# Designing a minibinder against a PEP-CTERM sorting domain-containing protein

The target was a PEP-CTERM sorting domain-containing protein from Chitinibacteraceae.

Target sequence: MKLLKKLVSASFLLTAFVSAQAAVYDFGSLSTLKTISANVNPGDVNDTFAFSLGQQSNVTGAAVSVLFANPFNPSVPLLNLSNGKVELFRADNSFVNSFTFDNKAQAGTAFNGLAAGSYFFKVTGKADGAFGGSYTLSSAAVTAPVPEPETYALMGMGLVGLLAARRRKAQQAA

Starting binder: QNFSSALSGDYSPKQQKVLEEAVERIRERQRENPGLGEGDNTAFLSAEEREAFKEEVKREFEEAQ

Here is the predicted structure of the unmutated complex.
Amino acid sequence: MKLLKKLVSASFLLTAFVSAQAAVYDFGSLSTLKTISANVNPGDVNDTFAFSLGQQSNVTGAAVSVLFANPFNPSVPLLNLSNGKVELFRADNSFVNSFTFDNKAQAGTAFNGLAAGSYFFKVTGKADGAFGGSYTLSSAAVTAPVPEPETYALMGMGLVGLLAARRRKAQQAA
Amino acid sequence: QNFSSALSGDYSPKQQKVLEEAVERIRERQRENPGLGEGDNTAFLSAEEREAFKEEVKREFEEAQ
Repeated sequence: MKLLKKLVSASFLLTAFVSAQAAVYDFGSLSTLKTISANVNPGDVNDTFAFSLGQQSNVTGAAVSVLFANPFNPSVPLLNLSNGKVELFRADNSFVNSFTFDNKAQAGTAFNGLAAGSYFFKVTGKADGAFGGSYTLSSAAVTAPVPEPETYALMGMGLVGLLAARRRKAQQAA
Repeated sequence: QNFSSALSGDYSPKQQKVLEEAVERIRERQRENPGLGEGDNTAFLSAEEREAFKEEVKREFEEAQ
């Protein structure tokens, strides 16, 4: 039954590949820090993370990927993500900004003064480990001032500090 | 077999399962405690934990022939 397996398997694999776009995540309002670790199959990564802003906000995004080497062949990874990139879009597909990330340090940026509305991050890269790859995306939104000056400063410093603290905590050996 | 094609396909089914389970354990730990990479292979583990994990995987792999 080799012929039947070939045709049916190919069709289901194509359908499964499209359903892997079920990696459409929803951060929601980002009223608290949201963190999602994504597992991806070998090949091109094309994940989206939706969120909405109820009012003008400053958004911080941060990402890092995993490198897991093969203990029997260290030059061939079991998990890896090459050319990691996070792009922010408005719901109408207009581009806001982007940053790249890898497995060495958490990378990120701030997207300040975003109007109320619907948005999504798009995460791209190449999962080139034998089992694909893994990455983590974190994001938070704080309403952008029209608030008092100290509140604005606190929002900016707090979000950056929080992301930096998570990097340092993850770096610390037990 | 689909993951074994990237591994050259020289591993037995039991050996491939050992590697698959090791990957799943790494992914679960990443999900629970997202790590920062410092140029190492599994940044969310300490150096001691990485070596112990590698040795455990090697032992299980060798036993799975």

All structures and binding effects here were computed rather than measured, and they may be mistaken.

1. With L7F+Q30E introduced, the binder's predicted affinity held about steady. Binder L7 had rested on target A130, and the larger phenylalanine also reached L78 and F131. E30 kept the glutamine's hydrogen bond to target T136 and added a backbone bond to S37. But the pose shifted and binder L19 left target F131, so gains and losses may have cancelled. The starting design remained the reference.

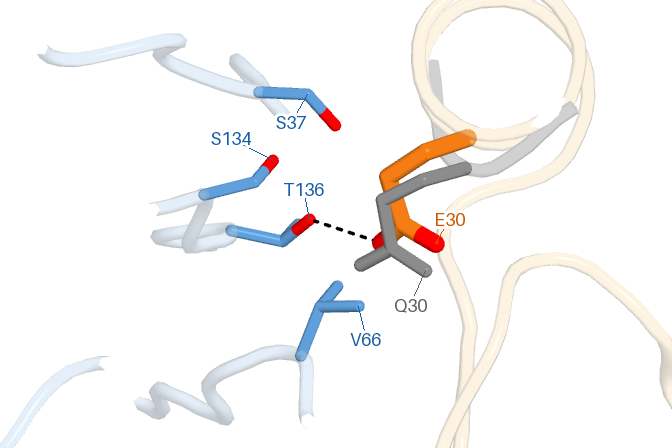
Q30E beside target S37, V66, S134 and T136, with the old side chain gray, the new one orange and target residues blue. Dashes in these pictures mark polar contacts in a single prediction; the description keeps to bonds found in a majority of the models.

2. Once G35A+L36I was in the sequence, modelled affinity was essentially unchanged. These binder loop mutations altered little: A35 only grazed target V64 and Q106, and I36 lay against Q106 as the similar leucine had. Neither was kept.

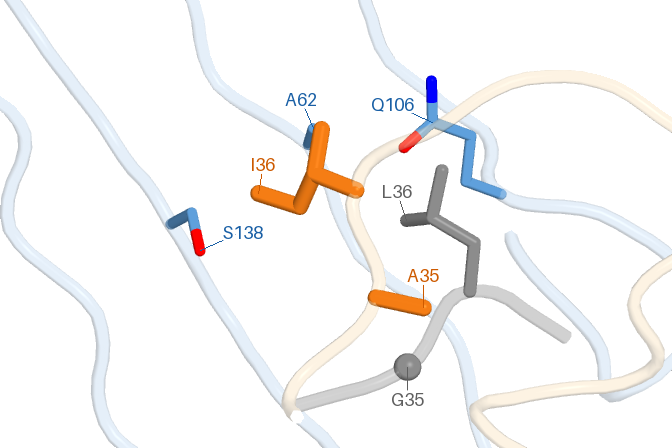
G35A+L36I near target A62, Q106 and S138, with the old binder laid onto the new pose.

3. Next we examined E20R+L36Y, which left predicted binding much as it was. Binder residue 20 leaned on target F131 as either glutamate or arginine, suggesting that its aliphatic stem mattered more than its charge. Y36 merely brushed target V64 and Q106, loosening the leucine's contact, and the pose moved. The reference stayed.

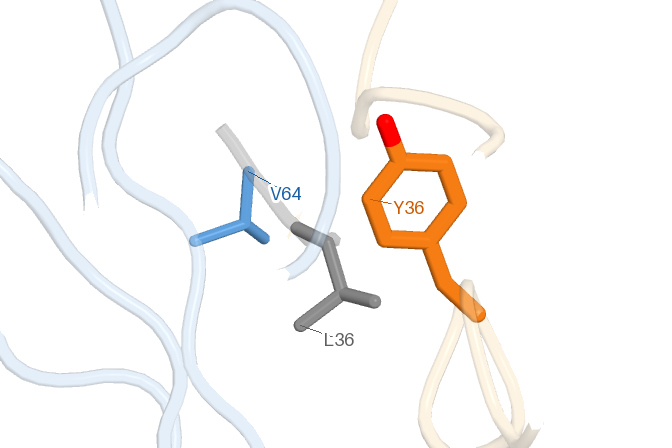
L36Y near target V64, with the old binder laid onto the new pose.

4. Following F3I+P34Y, the target was predicted to be bound less well than by the reference. Binder F3 had lightly touched target A130, while P34 had sat against target T35 and T136. Losing proline's rigidity might have unsettled the loop, but the variant could not be placed reliably, so that is a guess. We dropped it.

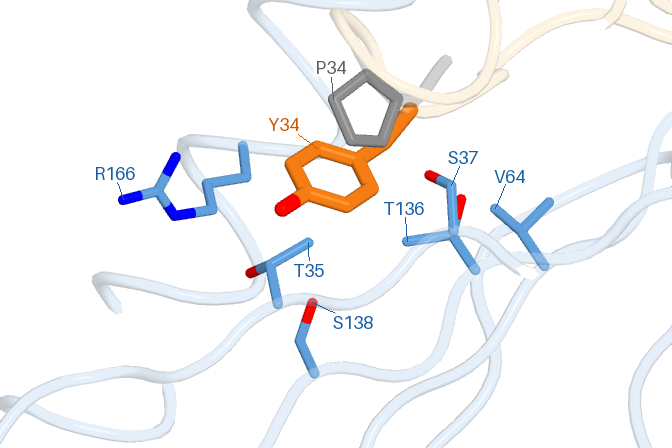
P34Y near target T35, S37, V64 and T136, with the variant laid onto the earlier design's pose.

5. With G35Y+K54Y introduced, computed affinity rose. Binder G35 had hardly reached target V64, whereas Y35 lay against Q106 and hydrogen-bonded to S138. In the third helix, K54 had skimmed target P71, whereas Y54 met F68 and bonded to the backbone of A69. Tyrosine offers both a broad ring and a hydroxyl, which plausibly suited both sites, though we cannot divide the credit. The pose shifted, and binder N41 gained a backbone-to-backbone bond with target L67. This variant became the reference.

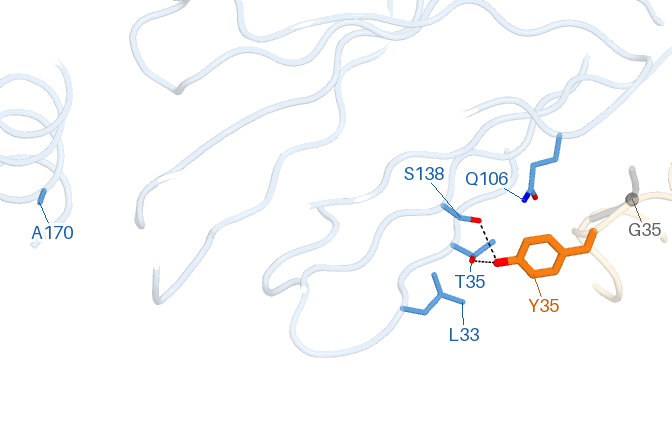
G35Y with target L33, T35, Q106 and S138.

6. Once L36V+F61Y was in place, predicted affinity was lower. Binder L36 had by now settled against target V64, and the shorter valine only grazed Q106 and S138. Y61 still met target F72, as phenylalanine had. The pose changed and binder N41 lost its new backbone bond, which may have contributed. Both mutations were discarded.

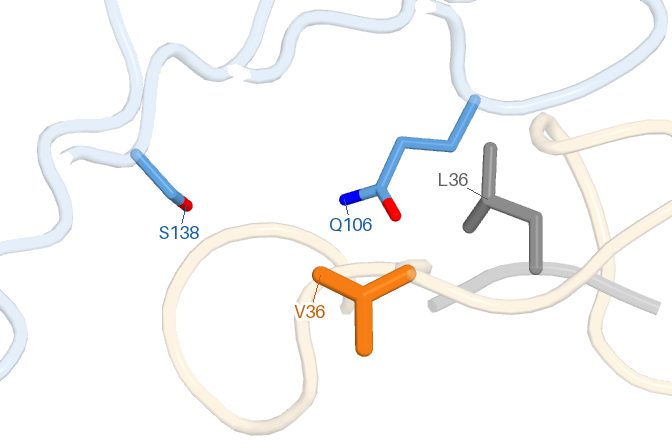
L36V near target Q106 and S138, with the old binder laid onto the new pose.

7. We then examined S8G+I26V, and it enhanced predicted binding. Binder S8 had made no lasting contact, but G8 formed a backbone hydrogen bond to target N73, and neighboring L7 gained one to N70. Glycine's conformational freedom may have let the backbone approach this target loop. V26 kept the isoleucine's contact with target F68 and added L79. Binder T42 also bonded to the backbone of target S65, although N41 lost its backbone-to-backbone bond. This was our new reference.

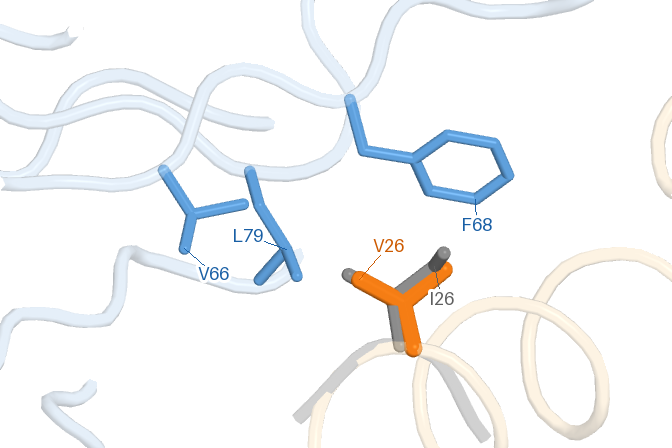
I26V among target V66, F68 and L79, with the old binder laid onto the new pose.

8. Following V26I+E63A, the target was bound about as well as by the reference, according to the prediction. The restored isoleucine touched target F68 and L79 just as valine did, and binder position 63 had no steady contact in either form. That hints that S8G, more than I26V, drove the previous gain. We retained V26 and E63.

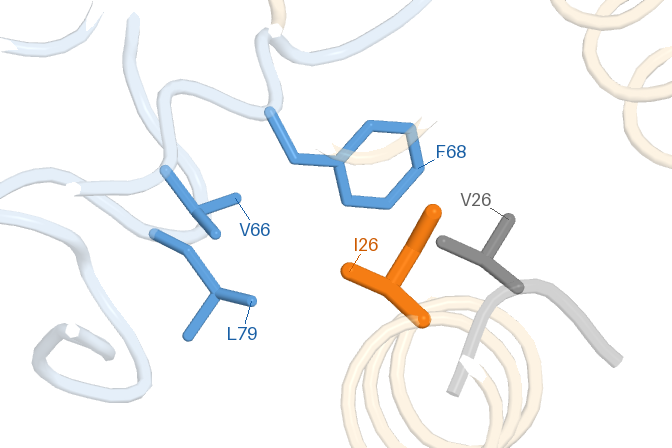
V26I among target V66, F68 and L79.

9. With Q16F+E20I introduced, modelled affinity fell. Binder Q16 had only brushed target F131, and now both F16 and I20 pressed against that ring, while binder Q30 lost target S134. More hydrophobic contact sounds attractive, and the contacts do not clearly explain the decline. The reference stood.

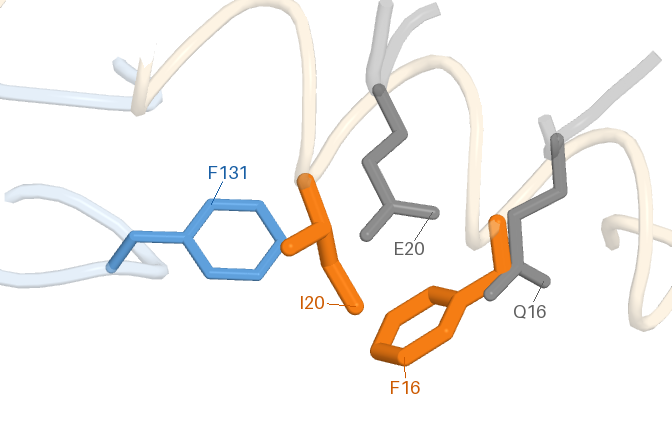
Q16F+E20I beside target F131.

10. Once R27T+N41L was in the sequence, computed affinity was lower. Binder R27 had lain along target N39 and L79, hydrogen-bonding to N39, S134 and the backbones of V40, F131 and G133. The short threonine kept only a nonbonded touch on N39. L41 bonded backbone to backbone with target L67 and reached F68, but the pose shifted and binder Q30 and T42 lost contacts. Losing the arginine's network is the likeliest explanation, though it was not tested alone. We set the variant aside.

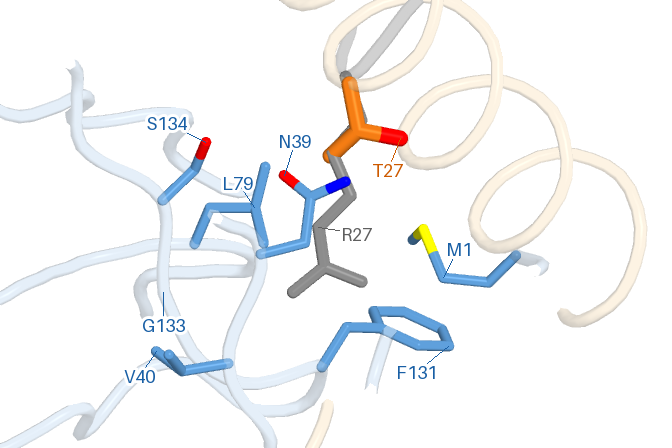
R27T with target N39, V40, L79, F131, G133 and S134.

11. The next variant was G8A+A22H, and it sharply diminished predicted binding. The backbone bonds from binder positions 8 and 7 to target N73 and N70 both disappeared. They had also been absent with serine at position 8, consistent with a backbone that tolerates no side chain there. H22 still met target F68, but its polar bulk may have fitted poorly where alanine had sat. Either mutation could be responsible, and neither was kept.

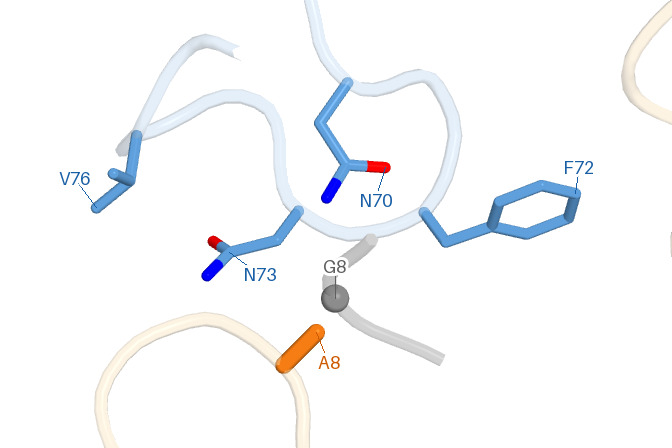
G8A near target N70, F72, N73 and V76.

12. Following Q30I+L36W, the target was expected to be bound about as well as by the reference. I30 kept target V66 but gave up the glutamine's contacts with S37 and S134 and its hydrogen bond to T136. Binder L36 had only skimmed the target's tail in this reference, whereas W36 lay against V64 and T136. The ring may have offset the loss, or neither position mattered much. The reference was unchanged.

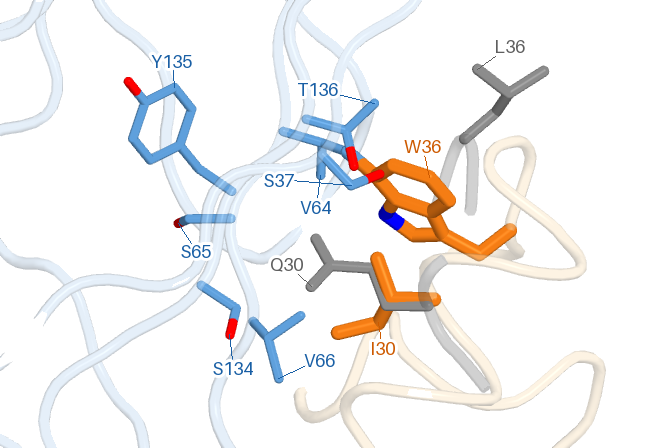
Q30I+L36W among target S37, V64, V66, S134 and T136.

13. With E20M+V23L introduced, predicted affinity fell steeply. M20 met target F131 as glutamate had. Binder V23 had nestled among target F68, L78, L79 and F131, and leucine kept all but L78. More tellingly, binder R27 lost its bonds to target V40 and S134, and T42 its bond to S65. The longer leucine may have wedged the helix outward, although M20 cannot be excluded. We dropped both.

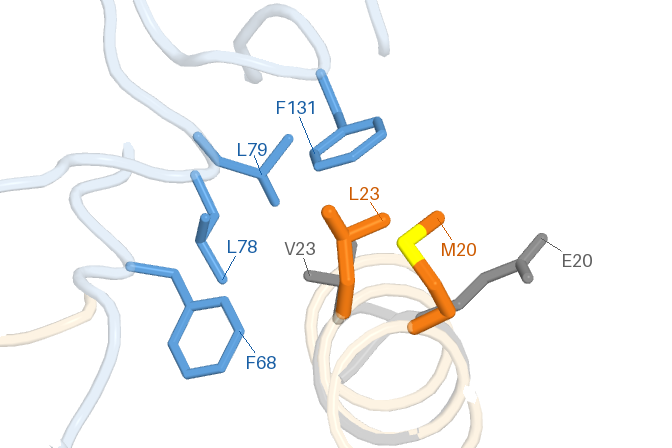
E20M+V23L against target F68, L78, L79 and F131.

14. Once N33S+E38D was in place, modelled affinity was about the same. Binder position 33 had no steady partner before or after, and shortening E38 removed only a faint contact with target K104. These loop side chains seemed to contribute little, and the reference remained.

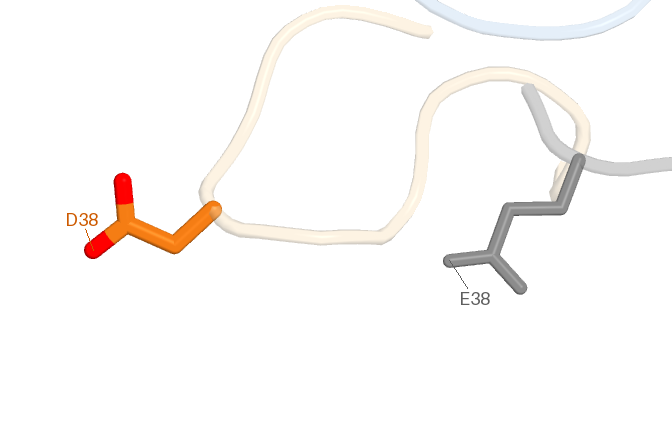
E38D, with the old binder laid onto the new pose and no target residue close enough to draw.

15. We next examined D40T+F61M, which strengthened predicted binding. Binder D40 had grazed target L67, while T40 grazed N103 and K104. M61 took over the phenylalanine's contact with target F72. Elsewhere, binder V57 gained target P71 and Y35 gained V64, while Q30 left S37. A flexible methionine may have let the third helix settle more closely than an aromatic ring did, but its effect was not isolated. This became the reference.

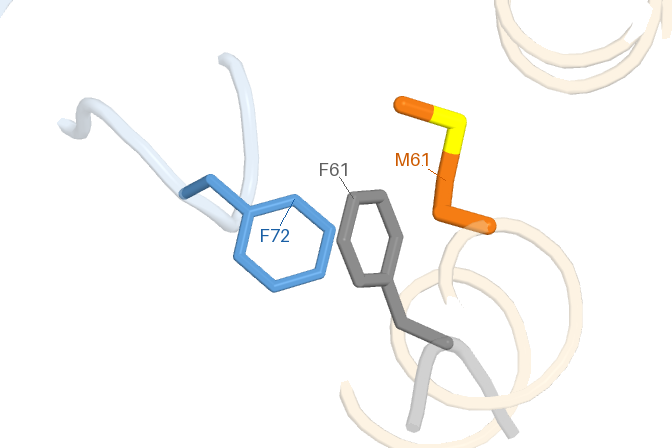
F61M beside target F72.

16. Following L36G+T40E, the target was predicted to be bound better than by the reference. Neither leucine nor glycine at binder position 36 had a steady contact, E40 stayed at the fringe of target N103 and K104, and binder P34 lost target T35. The contacts do not explain the gain, though a freer loop or attraction between glutamate and lysine could have helped. Both mutations were kept.

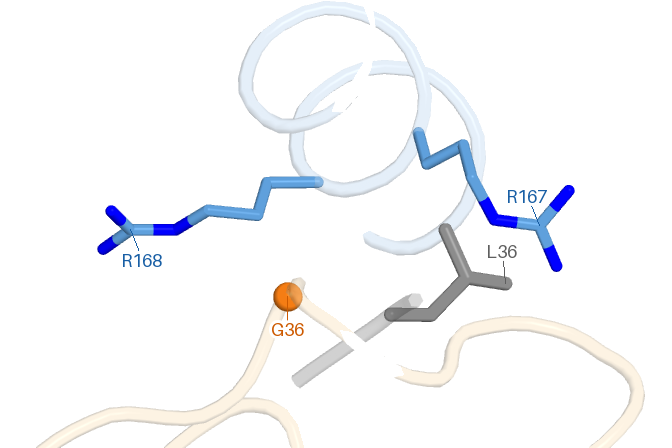
L36G near target R167 and R168.

That last variant was the best overall, with a confidently modelled interface and far better predicted binding than the start. It carried S8G+I26V+G35Y+L36G+D40E+K54Y+F61M.

Final binder: QNFSSALGGDYSPKQQKVLEEAVERVRERQRENPYGGEGENTAFLSAEEREAFYEEVKREMEEAQ

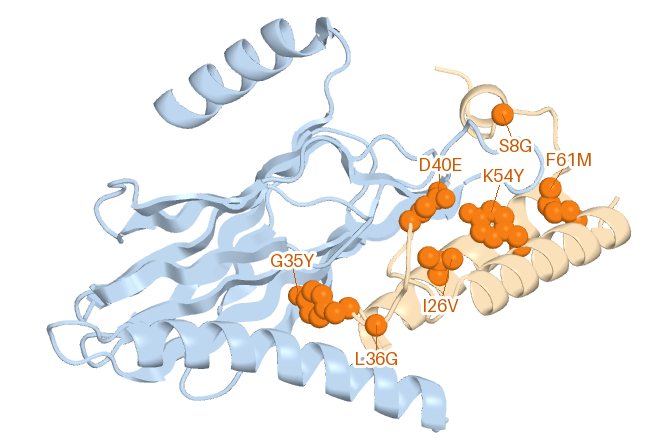
The final complex, with the target pale blue, the binder pale orange and side chains that differ from the start as orange spheres.

So what did this target want? The predictions favored compact nonpolar residues against target F68, L79 and F131: alanine at binder position 22, valine at 23, and valine or isoleucine at 26. Beside them, they favored the long R27, hydrogen-bonding to the target around V40 and F131 to S134. Along the target's A69 to N73 stretch, they favored glycine at binder position 8 for backbone bonding, tyrosine at 54, and methionine at 61 against F72. In the binder's long loop, they favored P34 against target T136 and Y35 reaching Q106 and S138, with glycine at 36 and glutamate at 40 for less clear reasons. Binder positions 30, 33, 38 and 63 appeared tolerant.

Since the mutations came in pairs, the cautions are provisional. The predictions argued against enlarging binder positions 8, 22 or 23, shortening R27, replacing P34, or adding hydrophobic side chains at 16 and 20 simply to cover target F131.